User: An arginine on a loop of the target, a GIY-YIG nuclease family protein from Eubacteriales, meets both helices of this 70-residue minibinder.

Target: MGVATVVVGKVASDFGQIGILREGLIMDLVNDFDKIIRDVSSVLGKSIDKSKYEIIDRGIPHQPRSLPTRMMGVYTFWYEGEFLKIGKAGPSSNARFLSQHYNPKSAQSTLAASVLSDKRMQDKGITENNVGDWIKNNCRRVDILLDSDLGIFTLELIEAALHYKYEPIYEGFATQR

Starting binder: SELEKELAAIDKELDELEAELDEAEKQYFKDFPNGSPSGSTPEMGRIQAKIFAADPRYIATKKKIEEAAQ

Computed backbone of the complex, before any changes:
Amino acid sequence: MGVATVVVGKVASDFGQIGILREGLIMDLVNDFDKIIRDVSSVLGKSIDKSKYEIIDRGIPHQPRSLPTRMMGVYTFWYEGEFLKIGKAGPSSNARFLSQHYNPKSAQSTLAASVLSDKRMQDKGITENNVGDWIKNNCRRVDILLDSDLGIFTLELIEAALHYKYEPIYEGFATQR
Amino acid sequence: SELEKELAAIDKELDELEAELDEAEKQYFKDFPNGSPSGSTPEMGRIQAKIFAADPRYIATKKKIEEAAQ
């Protein structure tokens, strides 16, 4: 089952055609993320208390929200059976968590810039002027909020586990492989 | 205890700053529906700076409570 979830292909038609293979991911992303957090931390002998994290499905359409005080987070964008992007933001990186990914003129590697440059997306009418709205209206956003007391290595571990399992389509600089 | 009262006061300060950030965020998305290039505004930056300044005090007070419990 897990092997069938890795798909490479043409933009709209390939995404839509793999719907059968991705049903488990669509229905239970919140549960899947919770299981990943529990499994990865417990196998390493450093279980993370459920009171120290929260998984928020912001849905489609979605509206992003700031990190709460003393929290850090992993953010994910899902489109037609695939994660487009999975990233992280430390407690002082609210701008990246909140909104930089919707604006193609932001300084870092952003989802908006990646979508605009992706040949597989060229037939969808996506432009610099509408890409932010397109992301909010077409991508599911699911966030993992983590208590900052868990430390930056916990944030890195969780992001890496999601990268390993889901292999998001767009890579960042330091945080994706 | 006096340390626990100090921690509660810092918690309250952080809660108030979070509420200020929520209001500033509403105005931010009115002005920039899809985010500004920087991802922030001067007002949000000032609030975040206050949150950041309070965090070391929270950590230090919590450590003192743990040491006092020995």

How do the two fit together?

Expert: That arginine is Arg70. The binder's first helix also meets target Arg65, Ser66, Thr69, Leu98 and Ser99, its loop reaches Asp133 and Lys136, and its second helix touches Ser92 and Asp149. All structures and binding outcomes here are predictions from modelling, not measurements. Each variant is compared with the template, the best design so far.

User: Binder Tyr58, in the second helix, rests against target Arg70. Characterise the effect of Y58F on binding.

Expert: Strongly unfavourable, by prediction. No reliable binding arrangement emerges. Only a hydroxyl is removed, so that group may matter, though the starting contacts don't show why.

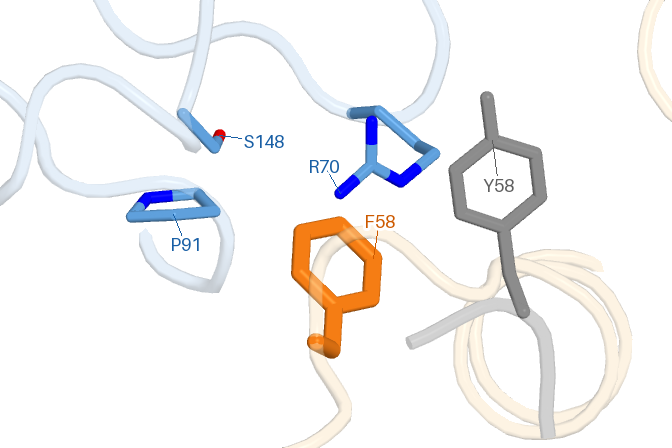
Y58F overlaid on the template's pose, with the old side chain gray, the new one orange, and target Arg70, Pro91 and Ser148 blue. Here and below, any dashes link polar atoms that lie close in one sampled model; the description keeps to bonds found in a majority of the models.

User: Binder Lys62 forms a salt bridge with target Asp149 but lies near the target's positive Lys52. Would K62S hurt the binder's grip?

Expert: Yes, predicted binding weakens sharply, and the binder's placement becomes uncertain. Losing the bridge probably outweighs any relief from repulsion.

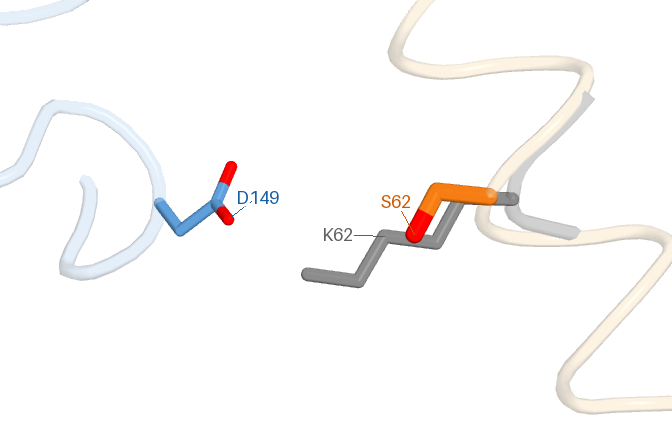
K62S overlaid on the template's pose beside target Asp149.

User: In the first helix, binder Glu25 pairs with target Arg65 and hydrogen-bonds to Ser66, backbone included. Does E25W make a weaker binder?

Expert: Yes, a far weaker one is predicted, with no dependable fit. Tryptophan is bulky and uncharged, so it presumably cannot replace that polar network.

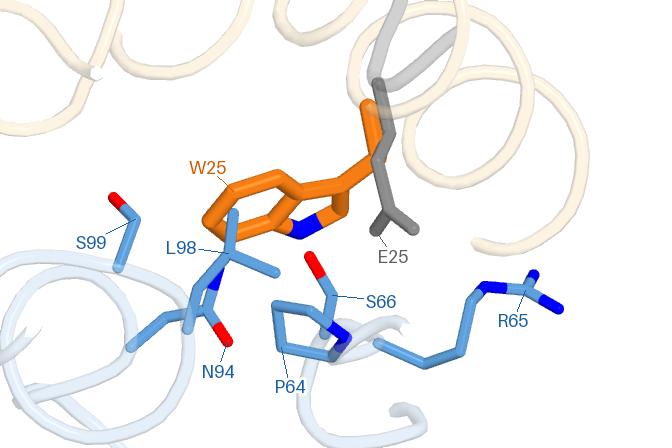
E25W overlaid on the template's pose near target Arg65, Ser66 and Leu98.

User: Binder Glu18 lies against target Pro68 and Thr69, hydrogen-bonding to the latter. Is E18P likely to make the binder stickier?

Expert: No, it is expected to be much less sticky. Its contacts are unresolved, but proline cannot make that side-chain bond and may distort the first helix.

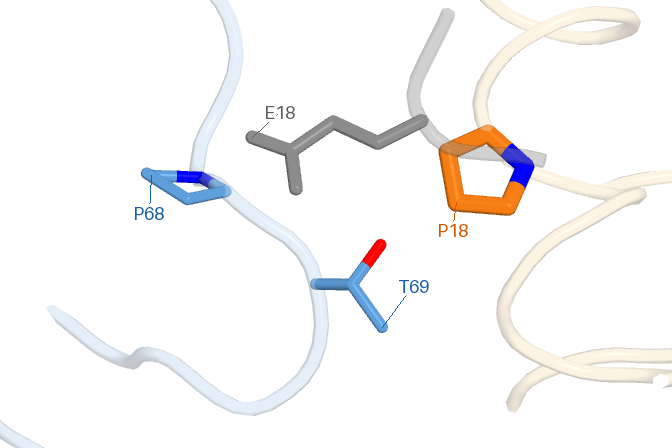
E18P beside target Pro68 and Thr69.

User: Asn34, in the binder's loop, touches target Gly132 and hydrogen-bonds to Asp133 and Lys136. What does N34K do to affinity?

Expert: It greatly reduces predicted affinity, leaving no trustworthy complex. An amide can both donate and accept hydrogen bonds, whereas lysine only donates and may repel Lys136.

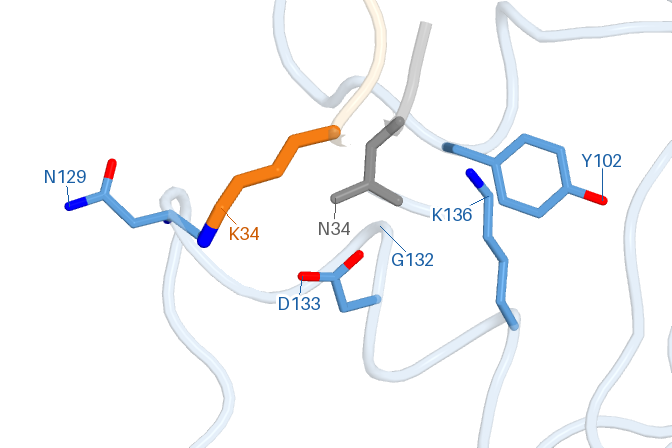
N34K near target Gly132, Asp133 and Lys136.

User: Gly39, in the same loop, grazes target Ala95, Ser99 and Gln100. What happens when the binder carries G39T?

Expert: Modelled binding deteriorates badly, and the binder finds no clear seat. The loop may need glycine's small size or its unusual backbone freedom.

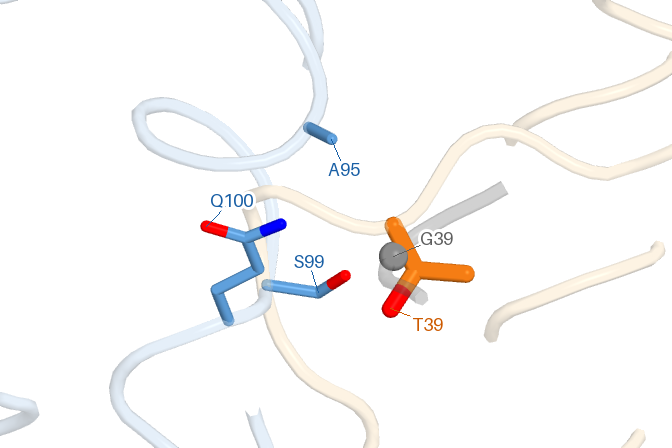
G39T overlaid on the template's pose near target Ala95, Ser99 and Gln100.

User: Binder Phe29 sits against target Leu98 and Ser99. Characterise the effect of F29Y.

Expert: Very unfavourable: computed binding suffers, and the geometry is left in doubt. The added hydroxyl might crowd the contact or be buried without a partner.

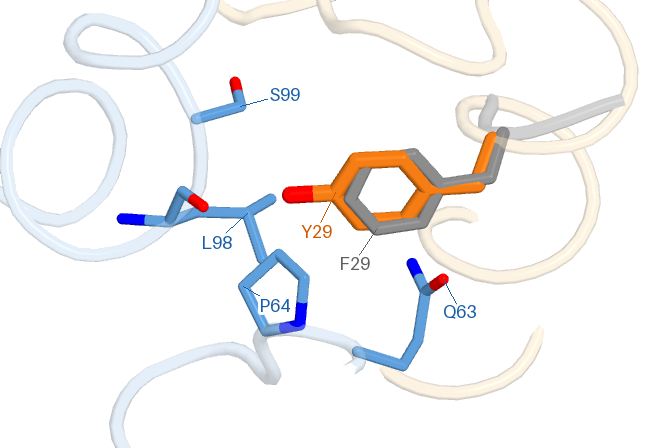
F29Y overlaid on the template's pose near target Gln63, Pro64, Leu98 and Ser99.

User: Binder Ser36, in the loop, only brushes target Asn103 and Ser106. Would S36T hurt the grip?

Expert: Yes, severely, according to the prediction, which settles on no convincing arrangement. Such light contacts don't explain the loss, though threonine's branching could alter the loop's shape.

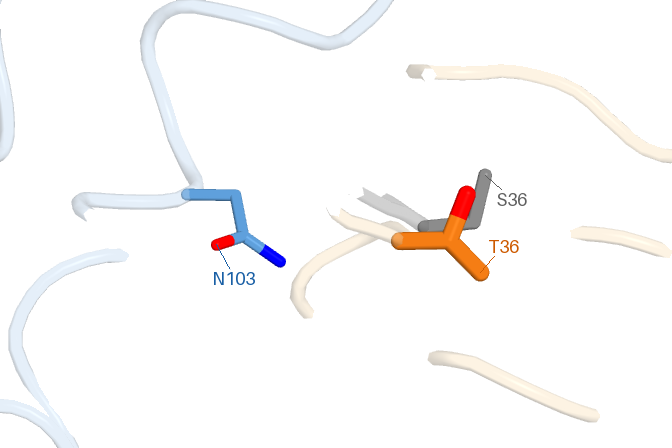
S36T beside target Asn103.

User: Binder Tyr28 leans on target Leu98 and Ser99 and hydrogen-bonds to that serine. Does Y28W make a weaker binder?

Expert: Yes, much weaker in the model, with no reliable contacts to read. The larger ring lacks tyrosine's hydroxyl and probably fits this patch poorly.

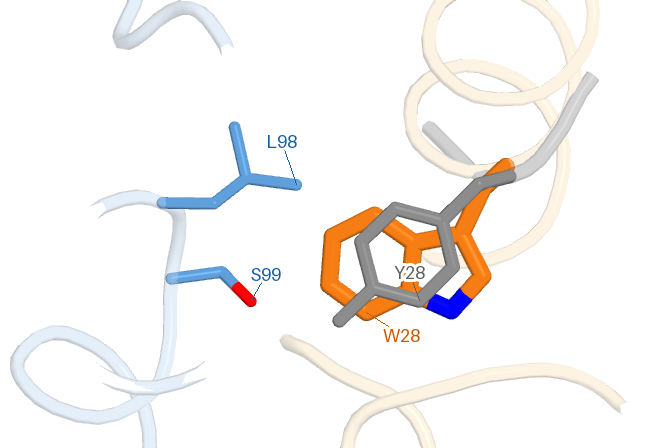
Y28W overlaid on the template's pose beside target Leu98 and Ser99.

User: Binder Leu21, in the first helix, lightly contacts target Ser66 and Leu67. Is L21V likely to make the binder stickier?

Expert: No, far less sticky is the prediction, and where it would sit is unclear. Valine is shorter and less suited to helices, so it may support this stretch less well.

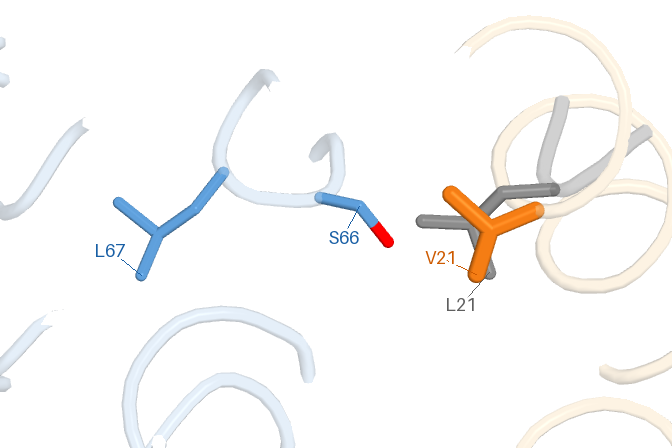
L21V overlaid on the template's pose beside target Ser66 and Leu67.

User: Binder Asp55, in the second helix, forms a salt bridge with target Arg70. What does D55N do to affinity?

Expert: It raises predicted affinity, and this variant becomes the template. Asn55 only skims target Arg70 and Pro91, but binder Asp11 and Asp15 now form salt bridges with Arg70, and the backbone of Asp11 hydrogen-bonds to it. Removing one charge seems to free the arginine for better partners on the first helix.

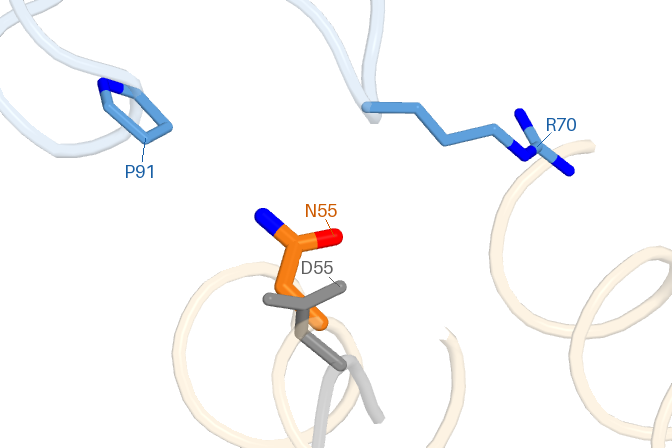
D55N beside target Arg70 and Pro91.

User: Binder Phe52 rests on target Ser92. What happens when the new template carries F52L?

Expert: Predicted binding stays about level, so the template keeps Phe52. Leucine contacts both Pro91 and Ser92 on the target, suggesting that nonpolar bulk serves here without an aromatic ring.

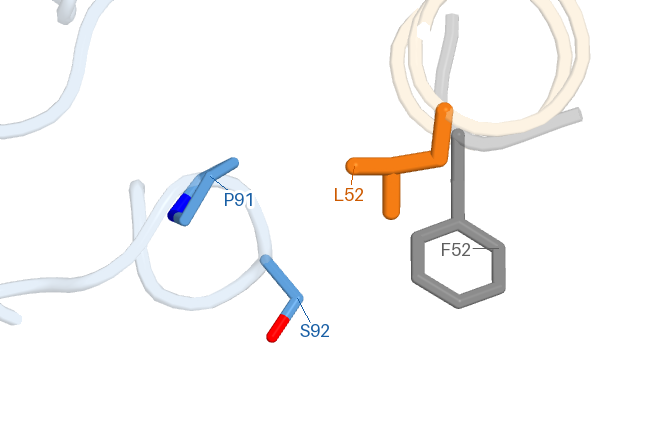
F52L beside target Pro91 and Ser92.

User: In this template, binder Leu21 just reaches target Ser66 and Asn94. Characterise the effect of L21F.

Expert: Markedly unfavourable for computed binding. Phenylalanine grazes the same residues, but binder Glu18 loses its hydrogen bond to target Thr69, and binder Glu25 and Gln48 lose their packing against Arg65 and Asn94, respectively. Taken with L21V, this suggests leucine's shape helps hold its neighbours in position.

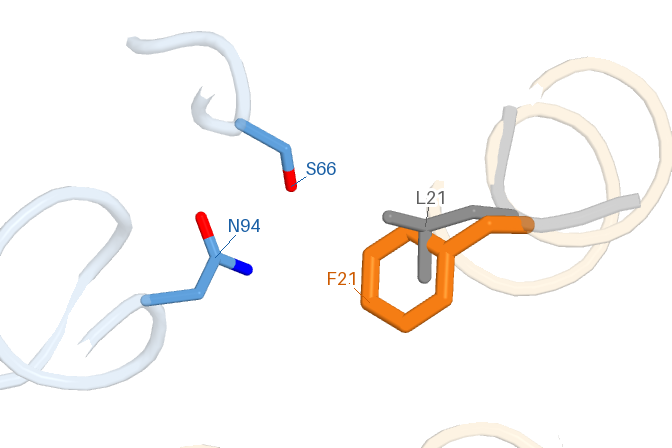
L21F beside target Ser66 and Asn94.

User: Binder Glu18 still touches target Pro68 and hydrogen-bonds to Thr69. Would E18Q hurt the grip?

Expert: No, it improves the predicted grip, and the template becomes D55N+E18Q. Gln18 lies against target Thr69 and hydrogen-bonds to its backbone. Elsewhere, binder Tyr58 gains a hydrogen bond to target Asp147, and binder Glu66 a salt bridge with target Lys52. Glutamine suits a helix, unlike proline, and can donate hydrogen bonds, unlike charged glutamate, which may let the whole binder settle better.

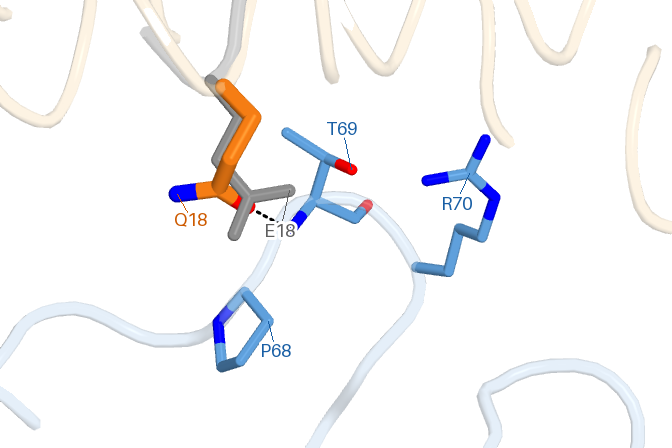
E18Q beside target Pro68, Thr69 and Arg70.

User: Binder Glu25 retains its salt bridge to target Arg65 and its hydrogen bonds to Ser66. Does E25I make a weaker binder?

Expert: Yes, it is predicted to be weaker. Ile25 trades those bonds for contact with target Leu98. Binder Pro37 gains contact with target Lys105, but binder Asp22 loses its bridge to Arg65, and binder Leu21 and Gln48 no longer nestle against Ser66 and Asn94. As with tryptophan, nonpolar bulk seems a poor substitute for the carboxylate.

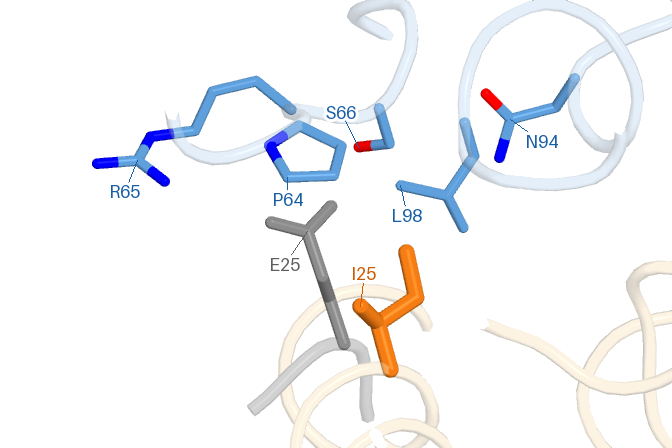
E25I near target Arg65, Ser66 and Leu98.

User: Binder Gly39 still brushes target Ala95, Ser99 and Gln100. Is G39A likely to make the binder stickier?

Expert: No, expected binding falls steeply, with no well-defined complex. Even a methyl group appears to be too much, which fits the threonine result, although crowding and backbone strain can't be told apart.

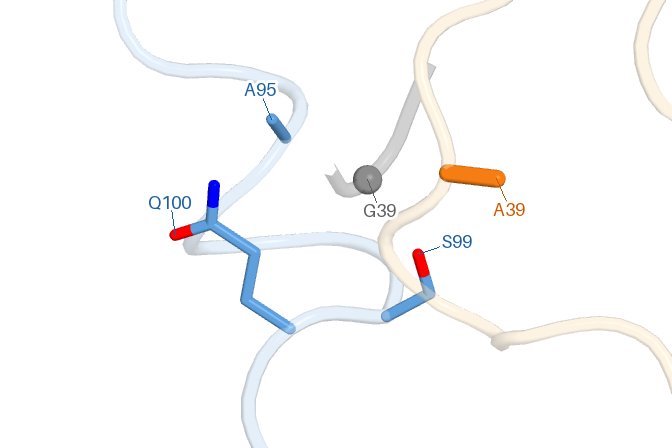
G39A overlaid on the template's pose near target Ala95, Ser99 and Gln100.

User: Which design comes out best?

Expert: D55N+E18Q, which is predicted to bind far better than the start and has a confidently modelled interface. In it, binder Gln18 and Asn55 both hydrogen-bond to the backbone of target Thr69.

Final binder: SELEKELAAIDKELDELQAELDEAEKQYFKDFPNGSPSGSTPEMGRIQAKIFAANPRYIATKKKIEEAAQ

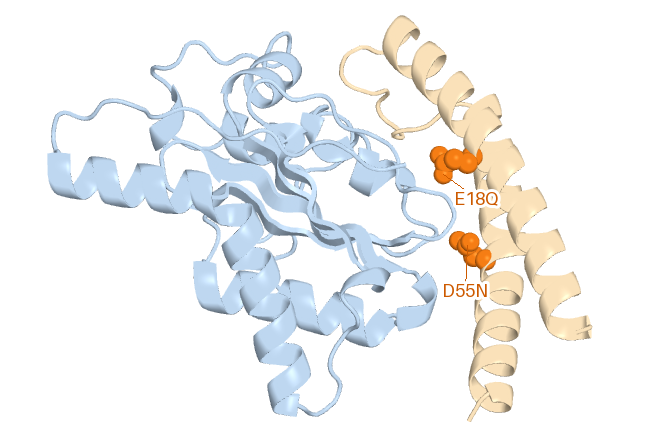
The whole final complex, with the target pale blue, the binder pale orange and the D55N+E18Q side chains as orange spheres.

User: What does this target want from a binder?

Expert: The predictions favour acidic side chains along the first helix: Asp11 and Asp15 for target Arg70, and Asp22 and Glu25 for target Arg65, with Glu25 also bonding to Ser66. Placement of charge matters, since neutral amides do better than acids at binder positions 18 and 55, beside target Thr69.

They also favour keeping binder Tyr28 and Phe29 against target Leu98 and Ser99, and the amide of binder Asn34 between target Asp133 and Lys136. On the second helix, Tyr58 offers a ring to target Arg70 and a hydroxyl to Asp147, Lys62 supplies positive charge for target Asp147 and Asp149, and Glu66 pairs with target Lys52. Binder position 52 accepts phenylalanine or leucine.

In the binder, the predictions argue against proline at 18, nonpolar replacements at 25, lysine at 34, serine at 62, and the seemingly mild aromatic swaps at 28, 29 and 58. Light contact is no licence to edit either: they favour leaving Leu21, Ser36 and Gly39 as they are.